Researcher: This site on a bacterial DUF3574 domain-containing protein poses a mixed chemical problem. Its helices and loops combine glutamates, glutamines, a histidine and an arginine with nonpolar prolines, valines and a methionine. A binder has to cover greasy surface without stranding polar groups away from water. Ours is a nanobody, and both chains are numbered sequentially, with no antibody scheme.

The target is: MRRLAPLFILWAIACSSVLYVREQCDTLYFGTARPDGTSVTDAEWRQFVREVIEPHVPGFTQWAAQGEWKGKSEATHIVQIVHSAREQPPIAQMIAEYKQRFAQESVLHVRSIVWLQVR

The starting nanobody is: QVQLVETGGGLVQPGGSLRLSCTASGFTISSYSPTWYRQAPGKQRELVAVINSGGSYTNYTDSVRGRFTISRDNTKNMVYLQMNSLKPEDTAVYYCNVLPNTSWGQGTQVTVSS

A model of the two together, with the target as the first chain:
Amino acid sequence: MRRLAPLFILWAIACSSVLYVREQCDTLYFGTARPDGTSVTDAEWRQFVREVIEPHVPGFTQWAAQGEWKGKSEATHIVQIVHSAREQPPIAQMIAEYKQRFAQESVLHVRSIVWLQVR
Amino acid sequence: QVQLVETGGGLVQPGGSLRLSCTASGFTISSYSPTWYRQAPGKQRELVAVINSGGSYTNYTDSVRGRFTISRDNTKNMVYLQMNSLKPEDTAVYYCNVLPNTSWGQGTQVTVSS
């Protein structure tokens, strides 16, 4: 009785050429309401993105949203960064800079594990 | 006390080289993404180079890409900027920072002059 395990392993490797890679997805929720009643403007947001986000990551996705917190609504910028565990973006530094520039008390940070493939 | 100290600046001829060092004290730089900045007289401070915590991602402003190399040695708590093919336009005070805010160090002067 010949063992087919070696041939099965070679077939499994060939069939696995369409693999999903396990990565991390960091989603940041940047609220725009300031304590003094003003808002972070679109120009201020674009400057923050250009100076703080863009230099530190090879790519990211952003979109505008509306956040609800304790019965209050505010415009919110969402930034999503997908990366390998070995290529950690400086999330804490980005959050600290946003909080300092715009007098924010907190930034919601959600991390998820994703399985992805670029087609 | 948390501190970043820049060293290695000086006067150099066009085409020359310098290596800047950034030494962290009061904290461990290994979990941060240090950034080199520079400021020429009468100009705004600009980003020059960035390196992530693992050292696998670097980025540069276009004017220095291919000439400057950022690196890190986490065991020495240090970050470096190797500057080759220096031009008069590179003349500036160079700063290292992990949080781009108003708490800047003294910097190190680089002067490229014939």
């Amino acid at each position: 009785m010949r063992r087919l395990a070696p041939l099965f392993i070679l077939w499994a490797i060939a069939c696995s050429s369409v693999l999903y890679v396990r990565e991390q997805c960091d989603t940041l929720y940047f609220g725009t309401a300031r304590p003094d009643g003003t808002s972070v403007t679109d120009a201020e947001w674009r400057q923050f993105v250009r100076e703080v986000i863009e230099p530190h990551v090879p790519g990211f996705t952003q979109w505008a949203a509306q956040g609800e917190w304790k019965g209050k609504s505010e415009a919110t910028h969402i930034v999503q960064i997908v990366h390998s565990a070995r290529e950690q973006p400086p999330i804490a530094q980005m959050i600290a800079e946003y909080k300092q520039r715009f007098a924010q008390e907190s930034v919601l940070h959600v991390r998820s594990i994703v399985w992805l493939q670029v087609r | 006390q948390v501190q970043l100290v820049e060293t290695g600046g000086g006067l150099v001829q066009p085409g020359g080289s310098l290596r800047l060092s950034c030494t962290a004290s009061g904290f461990t730089i290994s979990s941060y993404s240090p950034t080199w900045y520079r400021q020429a007289p009468g100009k705004q401070r600009e980003l020059v180079a960035v390196i992530n915590s693992g050292g696998s991602y670097t980025n540069y402003t276009d004017s220095v890409r291919g000439r400057f190399t950022i690196s890190r040695d986490n065991t020495k708590n240090m970050v470096y900027l190797q500057m080759n093919s220096l031009k008069p336009e590179d003349t500036a005070v160079y700063y290292c920072n992990v949080l781009p805010n108003t708490s800047w160090g003294q910097g190190t002067q680089v002067t490229v002059s014939s």

Modeller: All the structures and binding effects here are predictions, and none is a measurement. Each variant is compared with the parent, meaning the best design up to that point.

Researcher: What comes of changing the binder's proline 100 to lysine, in CDR3?

Modeller: The starting nanobody has no reliable placement on the target, so Pro100 has no assignable contacts. Predicted affinity is lower with lysine. The variant's placement is also uncertain, leaving no structural explanation, and proline stays.

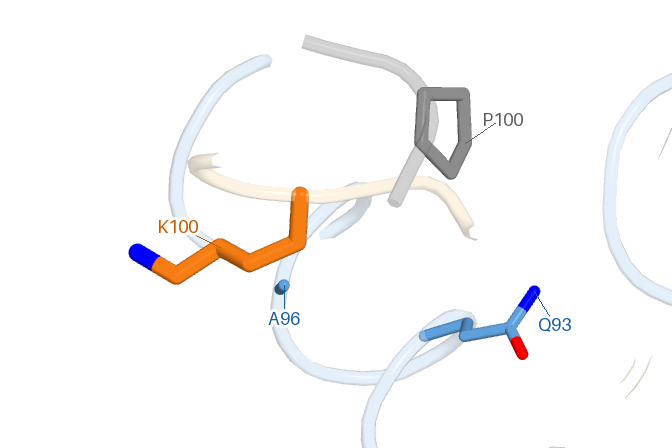
Proline 100 to lysine is shown with the old side chain gray, the new one orange, and target residues Gln93 and Ala96 blue. Only one of the repeated predictions is pictured each time, with dashes for its possible hydrogen bonds; the discussion ignores those that don't recur across predictions.

Researcher: And threonine 28 to serine, in CDR1?

Modeller: Thr28 has no known partner, and the replacement is predicted to be harmless, though it gains nothing. The binding geometry remains unsettled. Serine keeps the hydroxyl and drops only a methyl group, which may be why so little changes. The parent is retained.

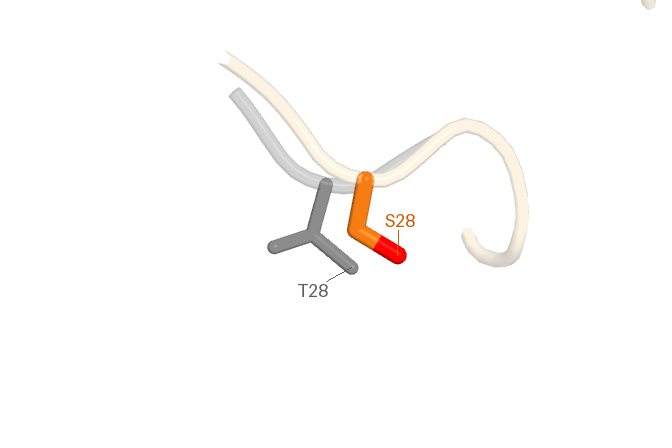
Threonine 28 to serine is shown, with no target residue near enough to draw.

Researcher: What about serine 33 to arginine, also in CDR1?

Modeller: Ser33 cannot be placed against the target in this parent. Arginine is expected to hurt. It adds length and positive charge, but without a dependable complex I cannot say which matters.

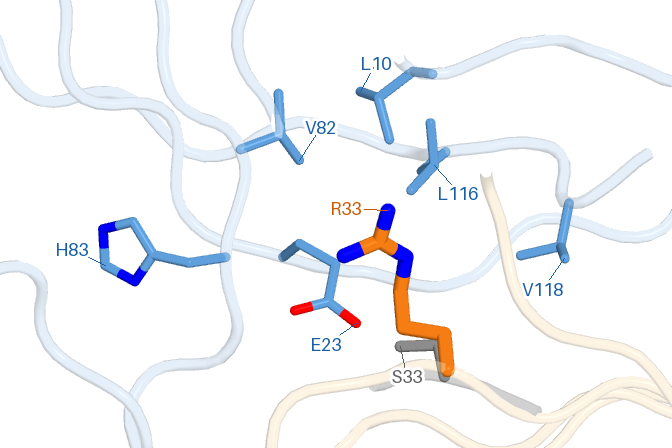
Serine 33 to arginine is shown with target residues Leu10, Glu23, Val82, His83, Leu116 and Val118.

Researcher: Suppose we change serine 33 to methionine, which is uncharged.

Modeller: Starting from the same unplaced serine, predicted affinity is again lower, and no trustworthy contacts emerge. Since both charged and neutral side chains lose, added size is a plausible cause. Serine stays.

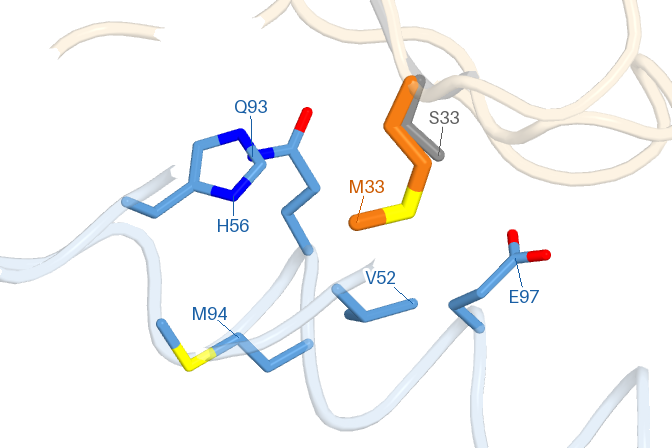
Serine 33 to methionine is shown with target residues Val52, His56, Gln93, Met94 and Glu97.

Researcher: How does tyrosine 57 to isoleucine fare, in CDR2?

Modeller: Tyr57's partners are undefined at this stage. The replacement is predicted to be harmful, and the variant finds no convincing orientation. The aromatic ring or its hydroxyl may offer something isoleucine lacks.

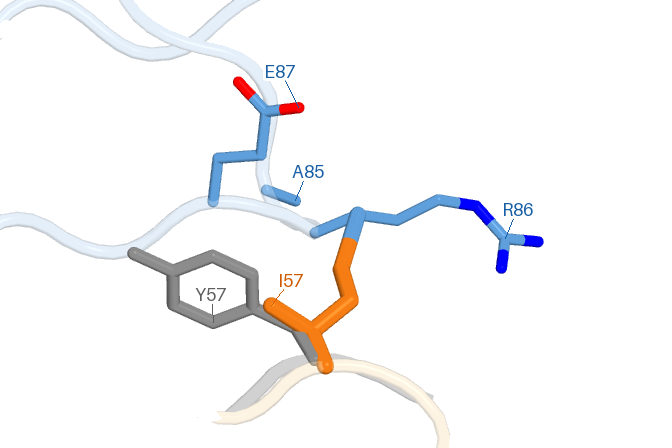
Tyrosine 57 to isoleucine is shown with target residues Ala85, Arg86 and Glu87.

Researcher: What if asparagine 52 to arginine, in CDR2, comes with threonine 102 to serine, in CDR3?

Modeller: Neither original residue has contacts I can trust. Together the replacements are expected to hurt, so neither is kept. The complex remains uncertain, and their effects cannot be separated.

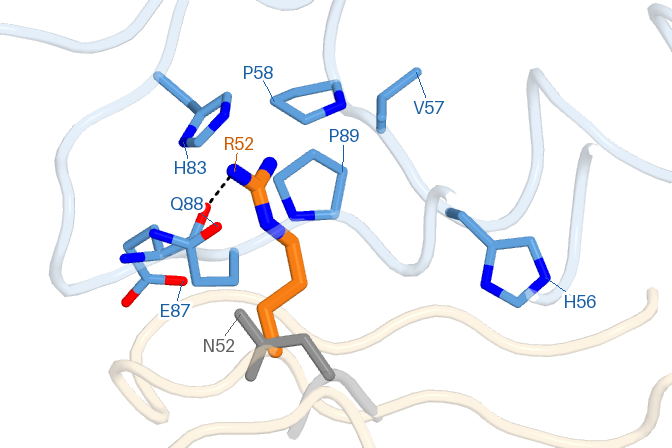
Asparagine 52 to arginine is shown with target residues including His56, Pro58, His83 and Glu87.

Researcher: And leucine 99 to tyrosine, in CDR3?

Modeller: What Leu99 touches is likewise unresolved. Predicted affinity is lower with the larger, more polar tyrosine, and there is no reliable interface to explain why. The starting design is still the parent.

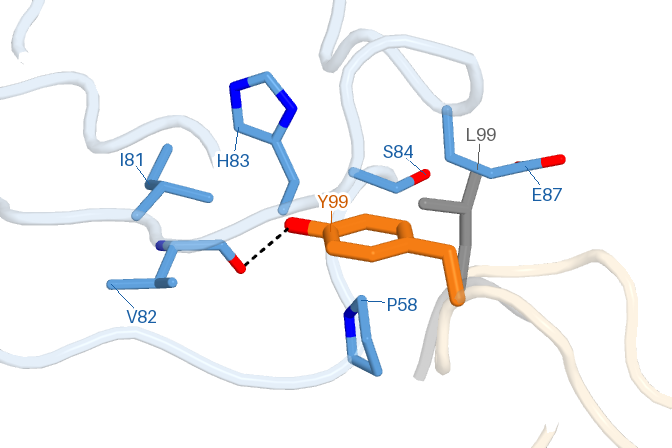
Leucine 99 to tyrosine is shown with target residues Pro58, Ile81, Val82, His83, Ser84 and Glu87.

Researcher: What about threonine 35 to serine, in CDR1, together with proline 100 to glycine?

Modeller: Neither old residue has an established partner. The pair is predicted to be helpful, and this variant becomes the parent. It has a credible placement, with Ser35 hydrogen bonding to the target's His56 and the Gly100 backbone to the target's Glu97.

Proline restricts the backbone and lacks an amide hydrogen. Glycine is flexible and has one to offer a carboxylate, while serine may fit beside histidine more easily than threonine does. Both explanations are inferences, and neither replacement earns the credit alone.

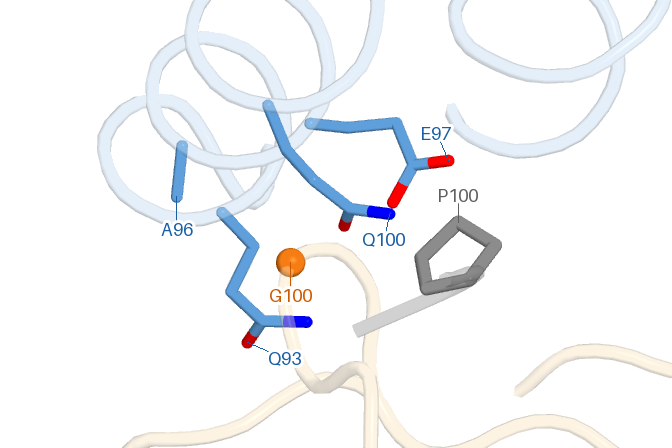
Proline 100 to glycine is shown with target residues Gln93, Ala96, Glu97 and Gln100.

Researcher: On that parent, what does tyrosine 32 to histidine do in CDR1?

Modeller: Tyr32 rests against the target's Gln93. With histidine, predicted affinity is much lower, and the nanobody loses its defined placement. A smaller, more polar ring may cover that part of the helix poorly. The parent stands.

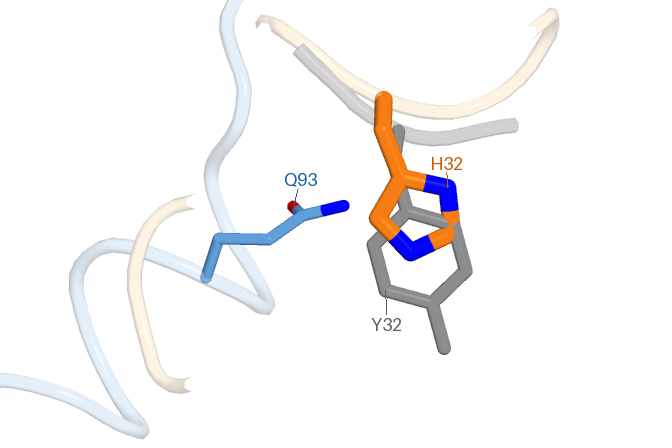
Tyrosine 32 to histidine is shown with target residue Gln93.

Researcher: And glycine 54 to arginine, in CDR2?

Modeller: Gly54 makes no consistent contact with the target. Arginine is expected to help, and it is carried forward. It forms a salt bridge with the target's Glu87 and lies against the target's Arg86. That brings two positive charges close, but the salt bridge and added contact probably outweigh the repulsion.

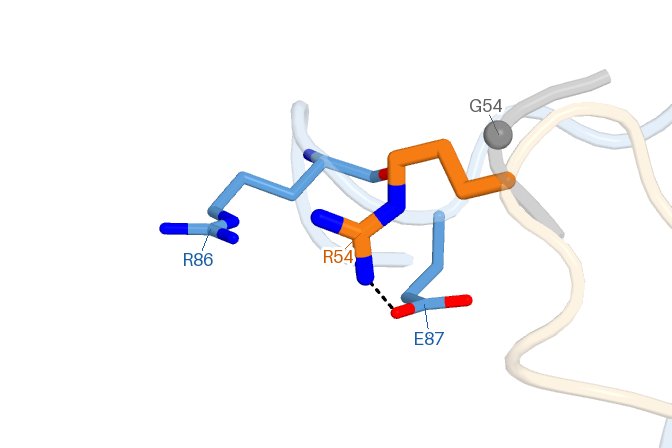
Glycine 54 to arginine is shown with target residues Arg86 and Glu87.

Researcher: What follows from arginine 54 to tyrosine combined with glycine 100 to tyrosine?

Modeller: Arg54 engages the target's Arg86 and Glu87, while the Gly100 backbone bonds to its Glu97. The combination is predicted to be very harmful and is dropped. No dependable arrangement remains. Losing the salt bridge, crowding CDR3 against the helix, or both could be responsible.

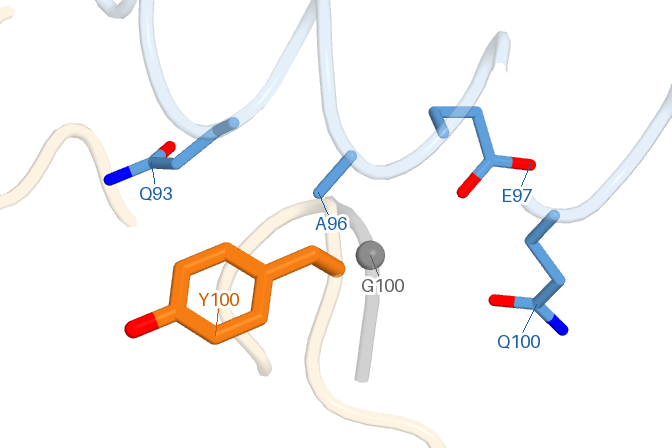
Glycine 100 to tyrosine is shown with target residues Gln93, Ala96, Glu97 and Gln100.

Researcher: How about serine 33 to glutamine?

Modeller: In this parent, Ser33 sits against the target's Pro90. Predicted affinity is lower with glutamine. Gln33 keeps that contact and adds a hydrogen bond to the backbone of the target's Gln88, but the binder's Tyr32 loses its contact with Gln93. The longer side chain may displace CDR1, so that the new bond costs more than it returns. Serine is kept.

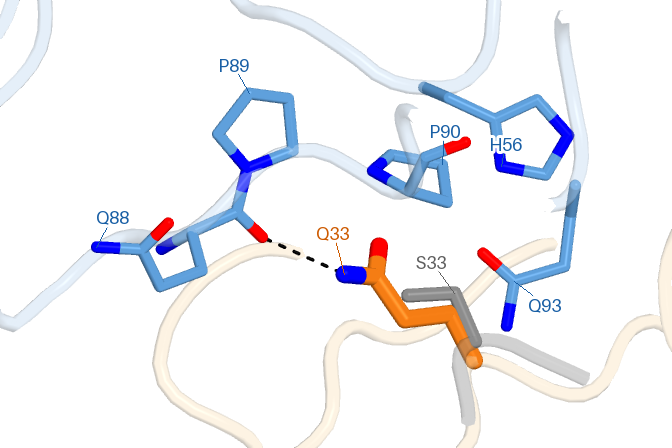
Serine 33 to glutamine is shown with target residues His56, Gln88, Pro89, Pro90 and Gln93.

Researcher: What about tyrosine 57 to arginine with glycine 100 to aspartate?

Modeller: Tyr57 lies along the target's His56, Val57 and Pro58, and hydrogen bonds to the backbone of its Pro55 and Val57. Gly100 has its backbone bond to the target's Glu97. This pair is expected to hurt badly, so the parent remains. The variant cannot be placed reliably. Arginine may fail to reproduce the ring's fit, and aspartate may repel Glu97, but the blame cannot be divided.

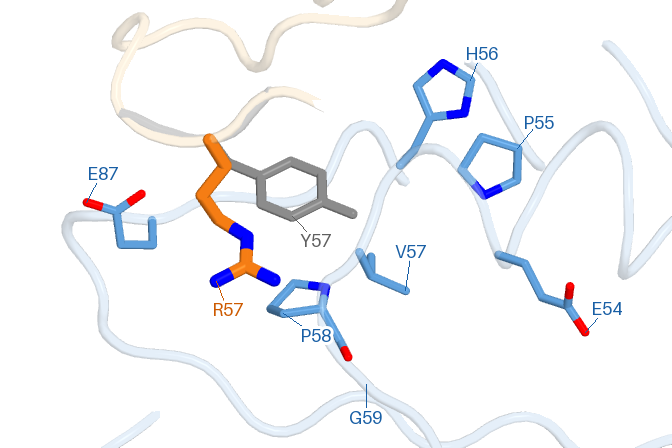
Tyrosine 57 to arginine is shown with target residues including Pro55, His56, Val57 and Pro58.

Researcher: And tyrosine 32 to leucine?

Modeller: Tyr32 leans on the target's Gln93. Predicted affinity is higher with leucine, which joins the parent. Leu32 touches the same glutamine, so the contacts alone do not explain the gain. Given the histidine result, this position may favor nonpolar contact, with leucine's shape fitting better than a ring.

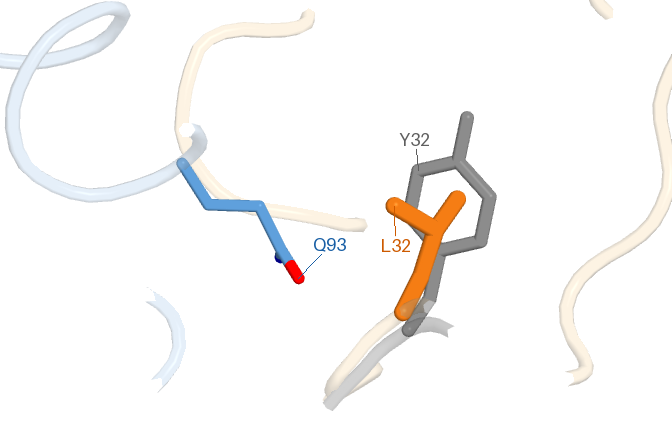
Tyrosine 32 to leucine is shown with target residue Gln93.

Researcher: What does serine 33 to leucine do next door?

Modeller: Ser33 touches the target's Pro90, and here its backbone also hydrogen bonds to the target's Gln93. Leucine is predicted to be strongly harmful and is not adopted. The binding geometry becomes uncertain. Arginine, methionine, glutamine and leucine differ chemically but are all larger than serine, which suggests limited room.

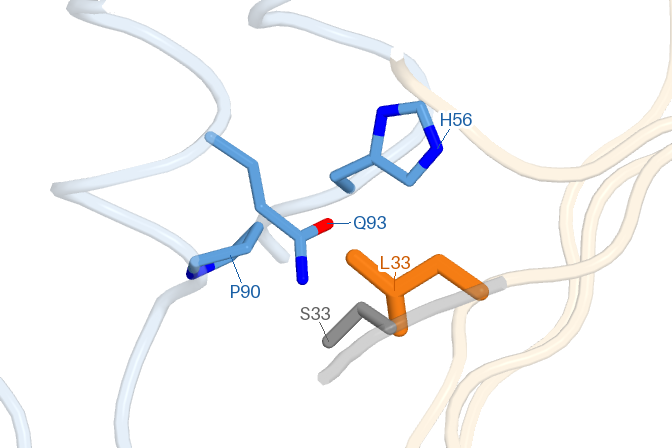
Serine 33 to leucine is shown with target residues His56, Pro90 and Gln93.

Researcher: And serine 31 to aspartate, in CDR1?

Modeller: Ser31 has no persistent partner on the target. Predicted affinity is essentially unchanged, and the parent keeps serine. Asp31 only grazes the target's Gln93, so its charge probably stays mostly in water.

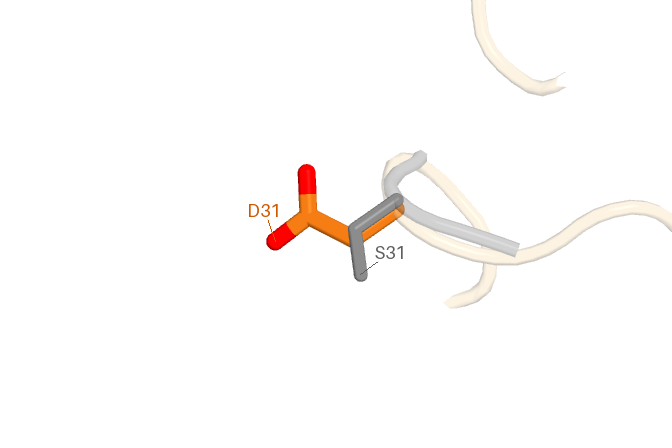
Serine 31 to aspartate is shown, with no target residue near enough to draw.

Researcher: Which design comes out best overall?

Modeller: It carries threonine 35 to serine, proline 100 to glycine, glycine 54 to arginine and tyrosine 32 to leucine. Its predicted affinity is much higher than the starting design's, although confidence in the modelled interface is only moderate.

Its sequence is: QVQLVETGGGLVQPGGSLRLSCTASGFTISSLSPSWYRQAPGKQRELVAVINSRGSYTNYTDSVRGRFTISRDNTKNMVYLQMNSLKPEDTAVYYCNVLGNTSWGQGTQVTVSS

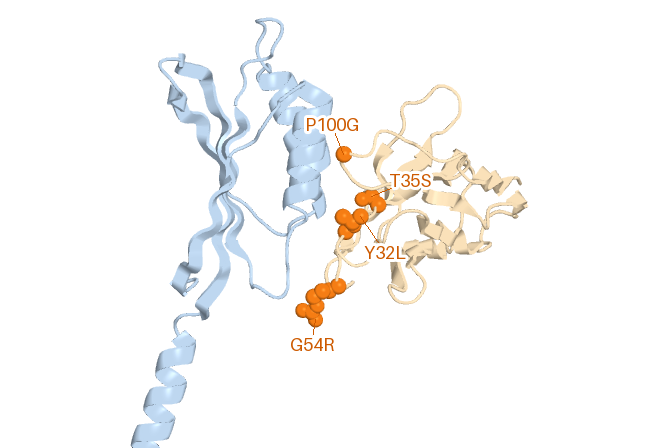
The whole final complex is shown with the target pale blue, the binder pale orange and the side chains that differ from the start as orange spheres.

Researcher: So what does this target want from a binder?

Modeller: The predictions favor nonpolar contact supported by well-placed polar groups. The binder's Leu99 nestles among the target's Val52, His56, Gln93, Met94 and Glu97, while Tyr57 supplies a ring and hydrogen bonds along the target's Pro55 to Pro58 stretch. Framework Leu47 and CDR2 Val50 also cover Pro55, and Asn59 bonds to its backbone. The target's Glu87 takes hydrogen bonds from the binder's Asn52 and Ser56, and appears to reward a long, positive side chain at binder position 54.

Elsewhere on the binder, the predictions favor leucine at 32 against the target's Gln93, a small serine at 33 against its Pro90, and glycine at 100 offering backbone to its Glu97, with Thr102 resting on its Gln100. Glycine's benefit appears only together with Ser35, whose hydrogen bond is not among the final contacts.

They disfavor enlarging position 33, putting histidine at 32, or exchanging Tyr57 for isoleucine or Leu99 for tyrosine. Bulky or charged residues at 100 also look best avoided, though part of that evidence comes from paired replacements.